# Substitutions in a nanobody against a bacterial nucleotidyltransferase

The surface this nanobody covers on its target, a bacterial nucleotidyltransferase, is mostly helical, with a short stretch of loop and a mix of nonpolar and charged side chains. All structures and binding outcomes here are computed, and none is measured in an experiment.

Target sequence: MSQLNTDYYARCIATLDKAFTTLKHLTSDDDLYDIYRAACVKEFEIILEQTGKLLKKCLKPYFASSKQVDQLNFKDVFRYAAKHGLLELAEAERWLQYRDNRNDTAHDYGAGFADDTLVLLPQFIQDAYRVNEVIKNQP

Starting nanobody (VHH, 116 residues): EVQLVESGGGLVQPGRSLTLSCAASGFTVTLNVAGWYRQAPGKQRELVAAILGGYIKYADSVKGRFTISRDNAKNSIYLQMNSLRPEDTALYYCAAQDSDTGGRYWGQGTQVTVSS

In silico complex, binder last:
């Protein structure tokens, strides 16, 4: 039984899922299209940050001290998650790619970079739901 | 059937505040974006504020004065309007979008009149 509270994380994923589904019904000239696209990018960034934070907490039992875990950067968190069987290798590699895309979006915010994020969302949403289940099932 | 019901409009003096409420209901529709639009006489309907998850957008004319919020448990959306001006006088509409069908729904509107 997991001791981590994932309610906020799960709500963020559901919000992104709903926003993306709705965006697929809109044409780019709809007055809400830009709002939905911006919200999708925002939720992607929030979920990505929360995923790293929560997985880092899940990794604490595998390290001698909390300081060692606290010093892990984002990419190390996913590499160790794969090493210890919390994620499959292919999953972890996709999360590293999502991080790289987020950095590009943050540095060059425009319609083209936001649209690049949208392409990732079908797989990203599935991967995020999978991580939520992994975290919920931690002893 | 989706229904949006606005309340909280009225006649107020400049500089005062009002809170608008919008209650949403419907068994077969999942709402995910919520917003407030307004239409002044002789003008087109314009977006005032929108909220979607962690993202909030305001029209430039209301930034710093209006605050949108959402209560997911009550399926309700609020617009706190502070420092009201005569140019804020309009019929205010709640709007929402169905994530499954893409349909957009509007309430009947609530009148806000700011006058001395």
């Amino acid at each position: 039984m997991s001791q981590l509270n994932t309610d906020y994380y799960a709500r963020c994923i559901a919000t992104l899922d709903k926003a993306f589904t709705t965006l697929k019904h809109l044409t780019s000239d709809d007055d809400l299209y830009d709002i939905y696209r911006a919200a999708c990018v925002k939720e992607f960034e929030i979920i990505l940050e929360q995923t790293g934070k929560l997985l880092k907490k899940c990794l604490k039992p595998y390290f001698a001290s909390s300081k060692q875990v606290d010093q892990l950067n984002f990419k190390d968190v996913f590499r160790y998650a794969a090493k210890h069987g919390l994620l499959e290798l292919a999953e972890a590699e996709r999360w590293l790619q999502y991080r790289d895309n987020r950095n590009d979006t943050a540095h060059d915010y425009g319609a083209g970079f936001a649209d690049d994020t949208l392409v990732l969302l079908p797989q990203f949403i599935q991967d995020a739901y999978r991580v939520n289940e992994v975290i919920k099932n931690q002893p | 059937e989706v229904q949006l019901v606005e309340s909280g409009g009225g006649l107020v003096q400049p500089g005062r505040s009002l809170t608008l409420s919008c209650a949403a209901s419907g068994f077969t529709v999942t709402l995910n974006v919520a917003g407030w639009y307004r239409q002044a006489p002789g003008k087109q309907r314009e977006l005032v504020a929108a909220i979607l998850g962690g993202y909030i957008k305001y029209a430039d004319s209301v930034k710093g004065r209006f605050t949108i919020s959402r209560d997911n448990a009550k399926n309700s959306i609020y617009l706190q309007m502070n420092s009201l001006r005569p140019e804020d006088t309009a019929l205010y509409y709640c709007a929402a979008q169905d994530s499954d069908t893409g349909g957009r729904y509007w309430g009947q509107g609530t009148q806000v009149t700011v006058s001395s």

Numbering runs sequentially along each chain and follows no antibody scheme. Each round makes substitutions in the incumbent, the best design so far, and is judged against it.

## Round 1: R104Y

Binder R104, in CDR3, forms salt bridges with target D30 and D31 and rests against target L32. Does tyrosine here make a better, worse or equivalent binder?

Prediction: A far worse binder, so the starting design stays. The variant cannot be placed reliably on the target. Tyrosine has no positive charge, which probably leaves the two aspartates without their partner.

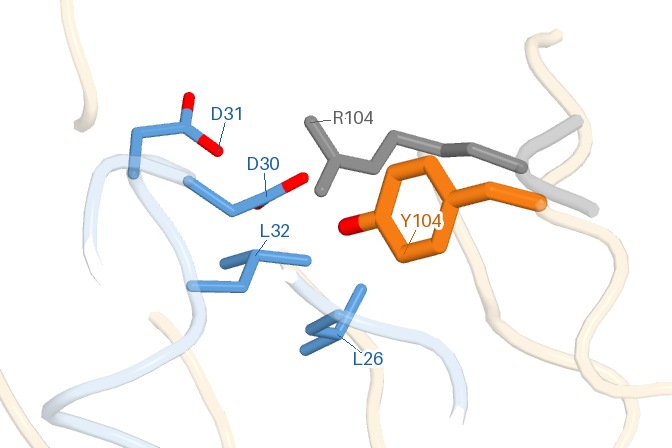
R104Y near target L26, D30, D31 and L32, with the old side chain gray, the new one orange and target residues blue. Here and below, any dashes link polar atoms that lie close in one sampled model; the description keeps to bonds found in a majority of the models.

## Round 2: Y55W/R104H

Binder Y55, in CDR2, lies against target I35, A38 and A39, while binder R104 pairs with the target's acidic loop. Does Y55W/R104H make the association less stable?

Prediction: Yes, far less stable, and neither substitution is kept. No dependable bound structure emerges. Histidine is mostly uncharged at neutral pH and may fail to hold the aspartates, but this round alone cannot apportion the loss.

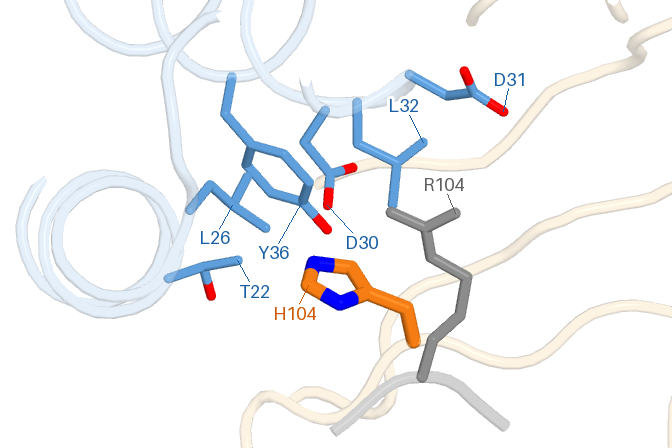
R104H beside target D30, D31 and L32.

## Round 3: V33N

Binder V33, in CDR1, sits against the ring of target Y36. Does the V33N variant gain or lose affinity relative to the incumbent?

Prediction: It loses a great deal of affinity and is set aside. Its position on the target is uncertain. A likely reason is that a polar amide is costly to bury where valine makes a nonpolar contact.

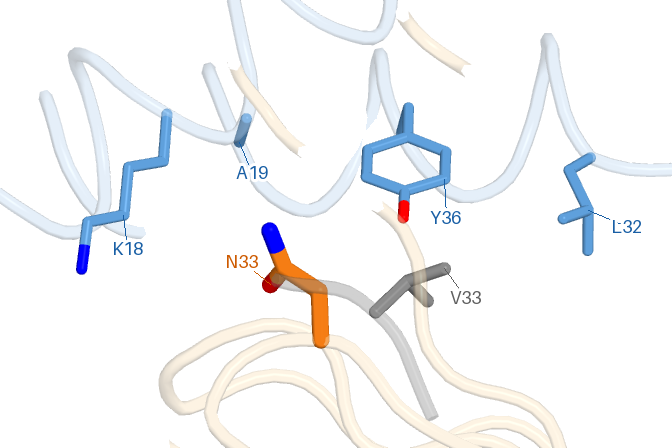
V33N among target K18, A19, L32 and Y36.

## Round 4: R104E

Glutamate replaces binder R104, the partner of target D30, D31 and L32. Where does R104E belong: stronger binder, weaker binder or no change?

Prediction: A much weaker binder, leaving the incumbent in place. The modelling finds no convincing complex. Reversing the charge presumably turns attraction to the aspartates into repulsion.

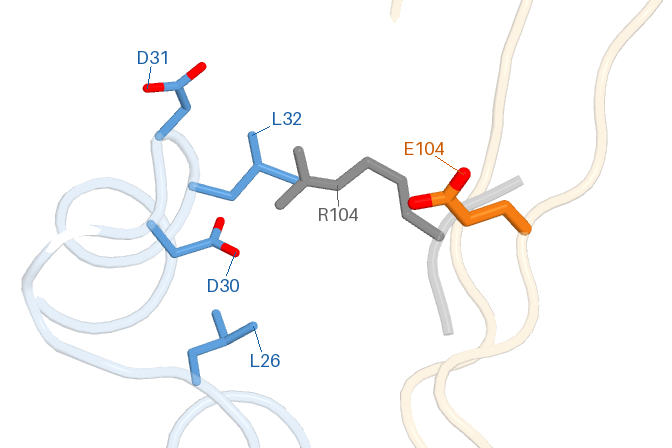
R104E with target L26, D30, D31 and L32.

## Round 5: Y55W

Binder Y55, which covers target I35, A38 and A39, becomes tryptophan with no other change. Is the result better, worse or equivalent?

Prediction: About equivalent, so tyrosine stays. W55 reaches target I35 and A38 but not A39, and the backbone of binder V33 gains a hydrogen bond to target Y36. Either aromatic ring seems able to cover this helical patch, which points to R104H as the main cause of the loss in round 2.

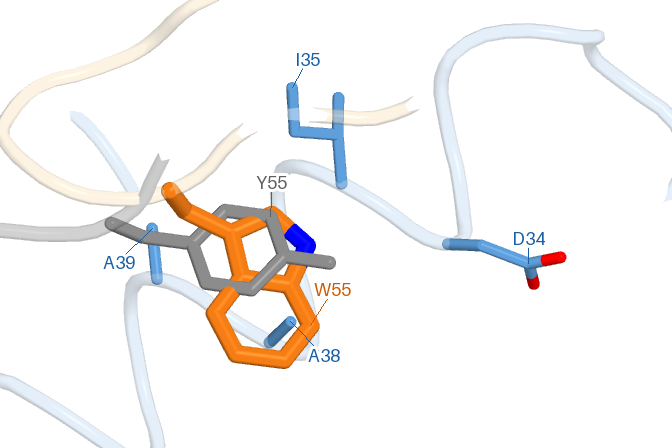
Y55W beside target D34, I35, A38 and A39.

## Round 6: T30A

Binder T30, in CDR1, only grazes target K18. Does shortening it to alanine destabilize the association?

Prediction: No, stability is about the same, and the incumbent is retained. A30 just brushes target T15, and binder Q97 loses contact with target T22. Position 30 appears too peripheral for this change to matter.

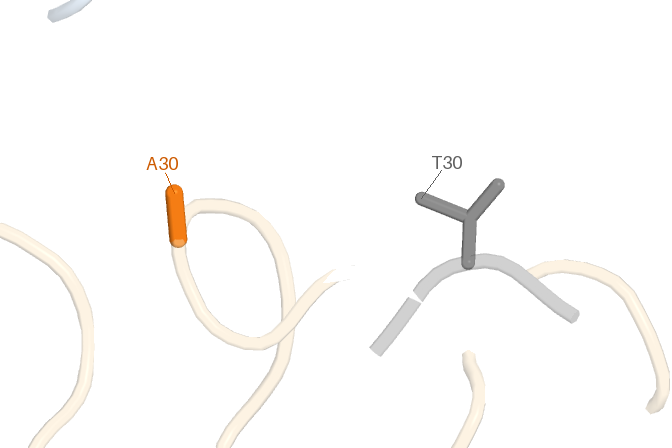
T30A, with no target residue near enough to be drawn.

## Round 7: Q97D

Binder Q97, in CDR3, lies against target T22 and Y36. Does aspartate here gain or lose affinity?

Prediction: Neither; affinity is roughly conserved, and glutamine stays. D97 still touches target Y36 and adds a hydrogen bond to it, but no longer reaches T22. Binder Y37 also loses its hydrogen bond to target D31. The gain and the losses may cancel.

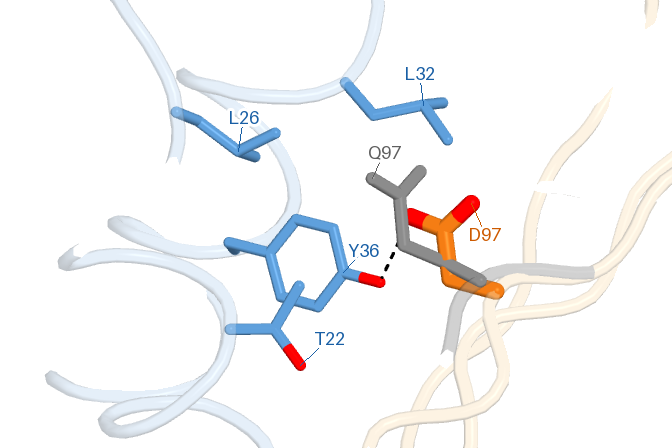
Q97D among target T22, L26, L32 and Y36.

## Round 8: G53A

Binder G53, in CDR2, has no consistent contact with the target. Does G53A count as a stronger binder, a weaker binder or no change?

Prediction: A stronger binder, and G53A is carried forward. A53 comes only lightly against target T15 and E43, while binder V33 adds a contact with target L32. These small changes do not fully explain the gain. Alanine may steady the loop by limiting the backbone freedom that glycine allows.

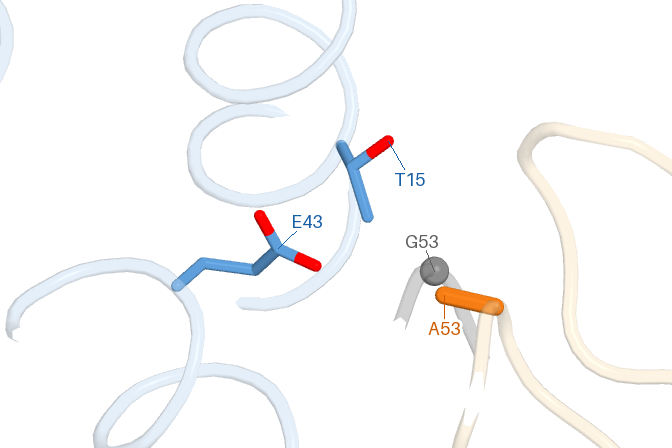
G53A near target T15 and E43.

## Round 9: L52Y/G102I

In the incumbent, binder L52 of CDR2 contacts target I35, Y36 and A39, and binder G102 of CDR3 skims target H25. Is L52Y/G102I a better, worse or equivalent binder?

Prediction: A far better binder, and both substitutions join G53A. Y52 fits against target T15, A19, I35 and A39 and hydrogen bonds to the backbone of T15 and A19. I102 settles onto target T22 and H25. Elsewhere, binder L47 meets target D31, and binder Q97 gains a contact with target L32 and a hydrogen bond to target Y36, while binder L31 loses its contact with target K18.

Tyrosine plausibly spans two helical segments and anchors its hydroxyl, while isoleucine fills space that glycine leaves empty. Because they arrive together, neither can be given the credit alone.

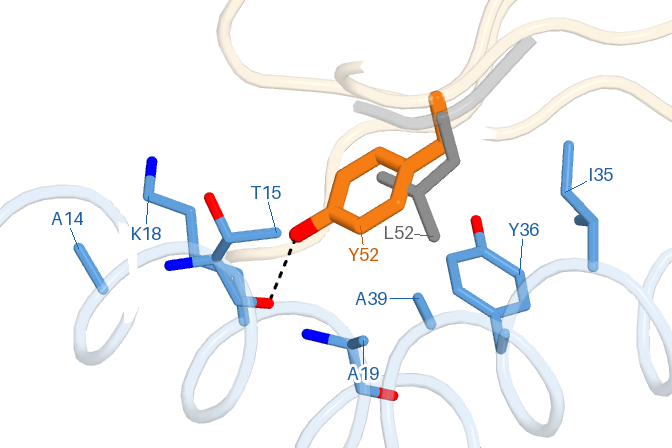
L52Y among target T15, A19, I35, Y36 and A39.

## Round 10: V33W/A50K

Binder V33 now contacts target L32 and Y36, and binder A50, in CDR2, lightly touches target L32 and I35. Does V33W/A50K make the complex less stable?

Prediction: Yes, much less stable, and the pair is dropped. No trustworthy binding arrangement is found. Tryptophan may be too bulky, and lysine may bring a charge against nonpolar side chains. Either or both could be responsible.

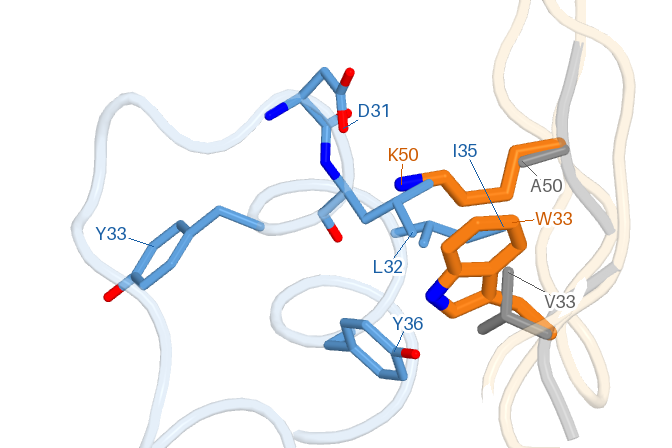
V33W/A50K near target D31, L32, Y33, I35 and Y36.

## Round 11: R104T

Binder R104 still bridges target D30 and D31 and leans on target L32. Is affinity gained or lost with threonine?

Prediction: Affinity is lost, so arginine remains. T104 makes no lasting target contact, binder Y37 lets go of target D31, and binder Q97 parts from target L32. New contacts from binder L31 to target K18 and binder Y55 to target A38 do not compensate. Being short and neutral, threonine probably cannot hold the acidic loop.

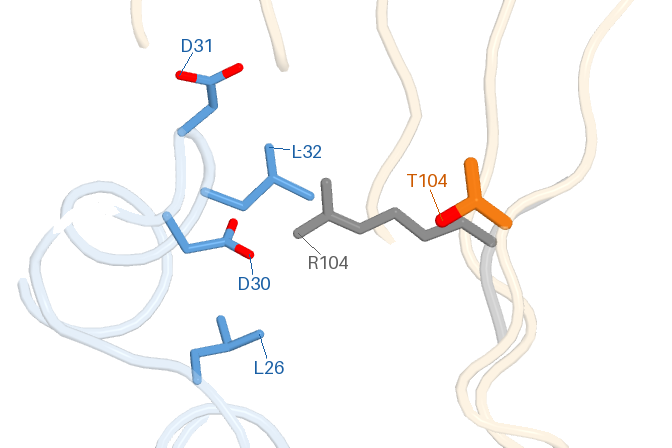
R104T with target L26, D30, D31 and L32.

## Round 12: A50V

Valine replaces binder A50, which only just reaches target L32 and I35. Which description fits: stronger binder, weaker binder or no change?

Prediction: A weaker binder, and alanine stays. V50 presses on target L32 and I35, and binder Y52 and Y55 pick up target Y36 and A38, respectively. However, binder L47 loses target D31 and L32, and binder Y52 loses target T15. The extra bulk seems to improve local packing by displacing useful contacts nearby.

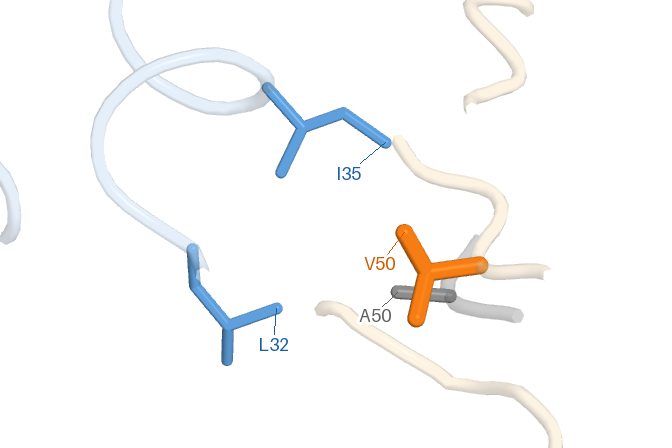
A50V beside target L32 and I35.

## Round 13: R104K

Lysine takes the place of binder R104, which engages target D30, D31 and L32. Does that make a better, worse or equivalent binder?

Prediction: Roughly equivalent, so the incumbent keeps arginine. K104 retains a salt bridge with target D31 but not the other contacts. A positive charge on a long side chain appears to be the main requirement here.

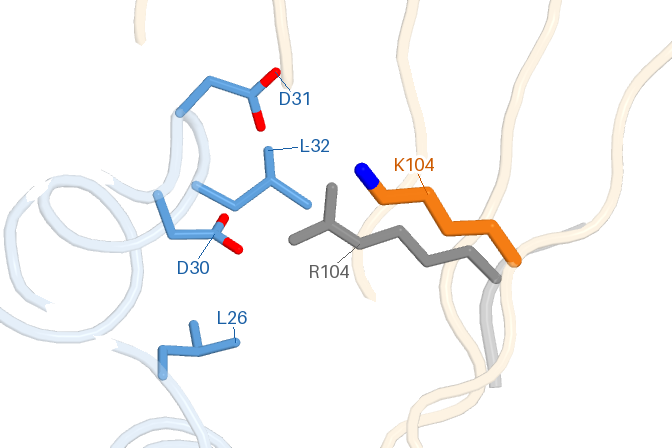
R104K near target L26, D30, D31 and L32.

## Round 14: R104D

Aspartate replaces binder R104, the residue paired with target D30 and D31 and touching L32. Does the association become less stable?

Prediction: Yes, it is less stable, and the substitution is not kept. D104 has no consistent target contact. Binder Y37 loses target D31 and binder L47 loses target L32, although binder Y52 gains target Y36. Lost salt bridges and like-charge repulsion are the likely causes. The drop is smaller than with R104E, perhaps because this incumbent has more support elsewhere.

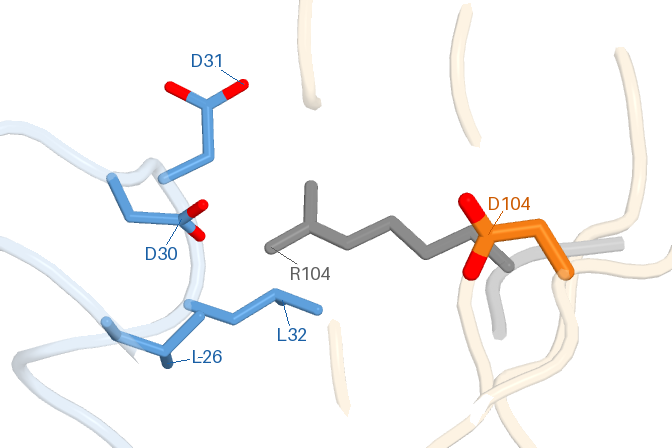
R104D beside target L26, D30, D31 and L32.

## Round 15: Y52R

Binder Y52 contacts target T15, A19, I35 and A39 and hydrogen bonds to the backbone of the first two. Does Y52R gain or lose affinity?

Prediction: It loses affinity by a wide margin, so tyrosine stays. The variant has no well-defined placement on the target. This largely nonpolar site accommodates leucine or tyrosine, but probably cannot offset the cost of burying a charge.

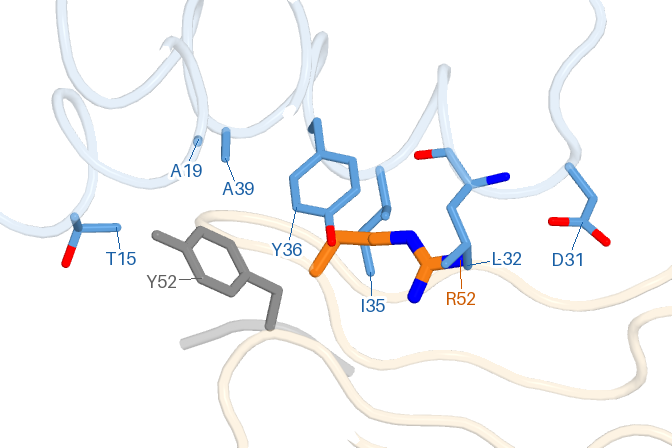
Y52R among target T15, A19, I35, Y36 and A39.

## Round 16: G54R

Binder G54, in CDR2, makes no sustained contact with the target. Should G54R be classed as a stronger binder, a weaker binder or no change?

Prediction: A stronger binder, which becomes the incumbent. R54 forms a salt bridge with target E43 and a hydrogen bond to target Y8, and binder Y55 gains contact with target A38. Arginine's reach likely extends the interface to polar partners that glycine cannot engage.

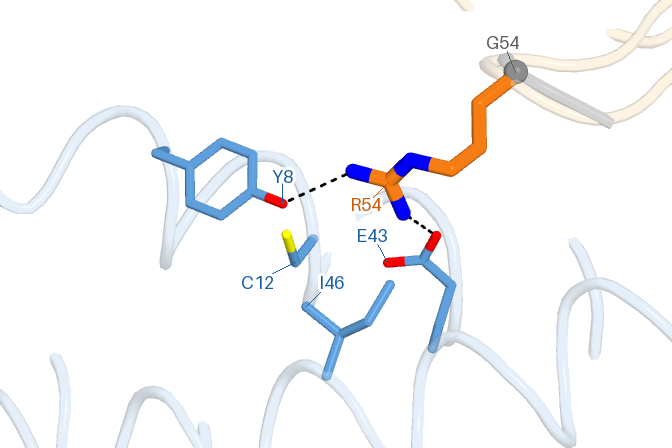
G54R near target Y8, C12, E43 and I46.

## The resulting design

The best design overall is L52Y/G53A/G54R/G102I. It is predicted to bind far better than the start, and its interface is modelled with confidence.

Final sequence: EVQLVESGGGLVQPGRSLTLSCAASGFTVTLNVAGWYRQAPGKQRELVAAIYARYIKYADSVKGRFTISRDNAKNSIYLQMNSLRPEDTALYYCAAQDSDTIGRYWGQGTQVTVSS

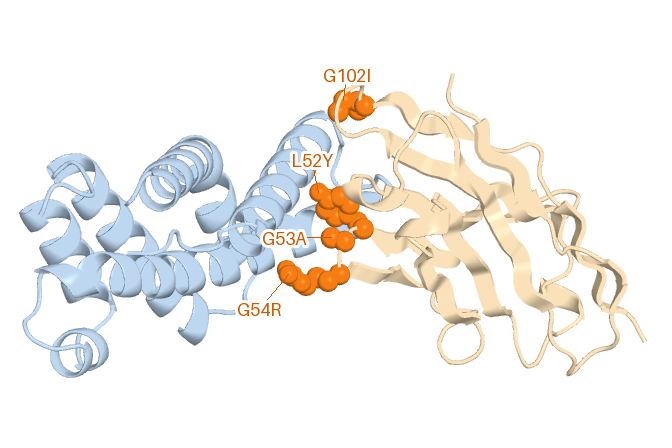
The whole final complex, with the target pale blue, the binder pale orange and the side chains that differ from the start as orange spheres.

## What does this target want from a binder?

The predictions favor a nonpolar and aromatic center flanked by positive charges that meet acidic partners. Binder position 104 needs a long cationic side chain, arginine or lysine, facing target D30 and D31. Arginine at binder position 54 adds a second charge pair, with target E43.

In the center, the favored binder has valine at 33 against target L32 and Y36, and an aromatic ring at 55 over target I35 and A38. Tyrosine at 52, between the target's helical segments, and isoleucine at 102, on target T22 and H25, are favored as a pair. Alanine is preferred to glycine at binder position 53 and to valine at 50, while T30A and Q97D make little predicted difference.

The predictions argue against neutral or acidic residues at binder position 104, asparagine at 33, arginine at 52, extra bulk at 50, and the V33W/A50K combination.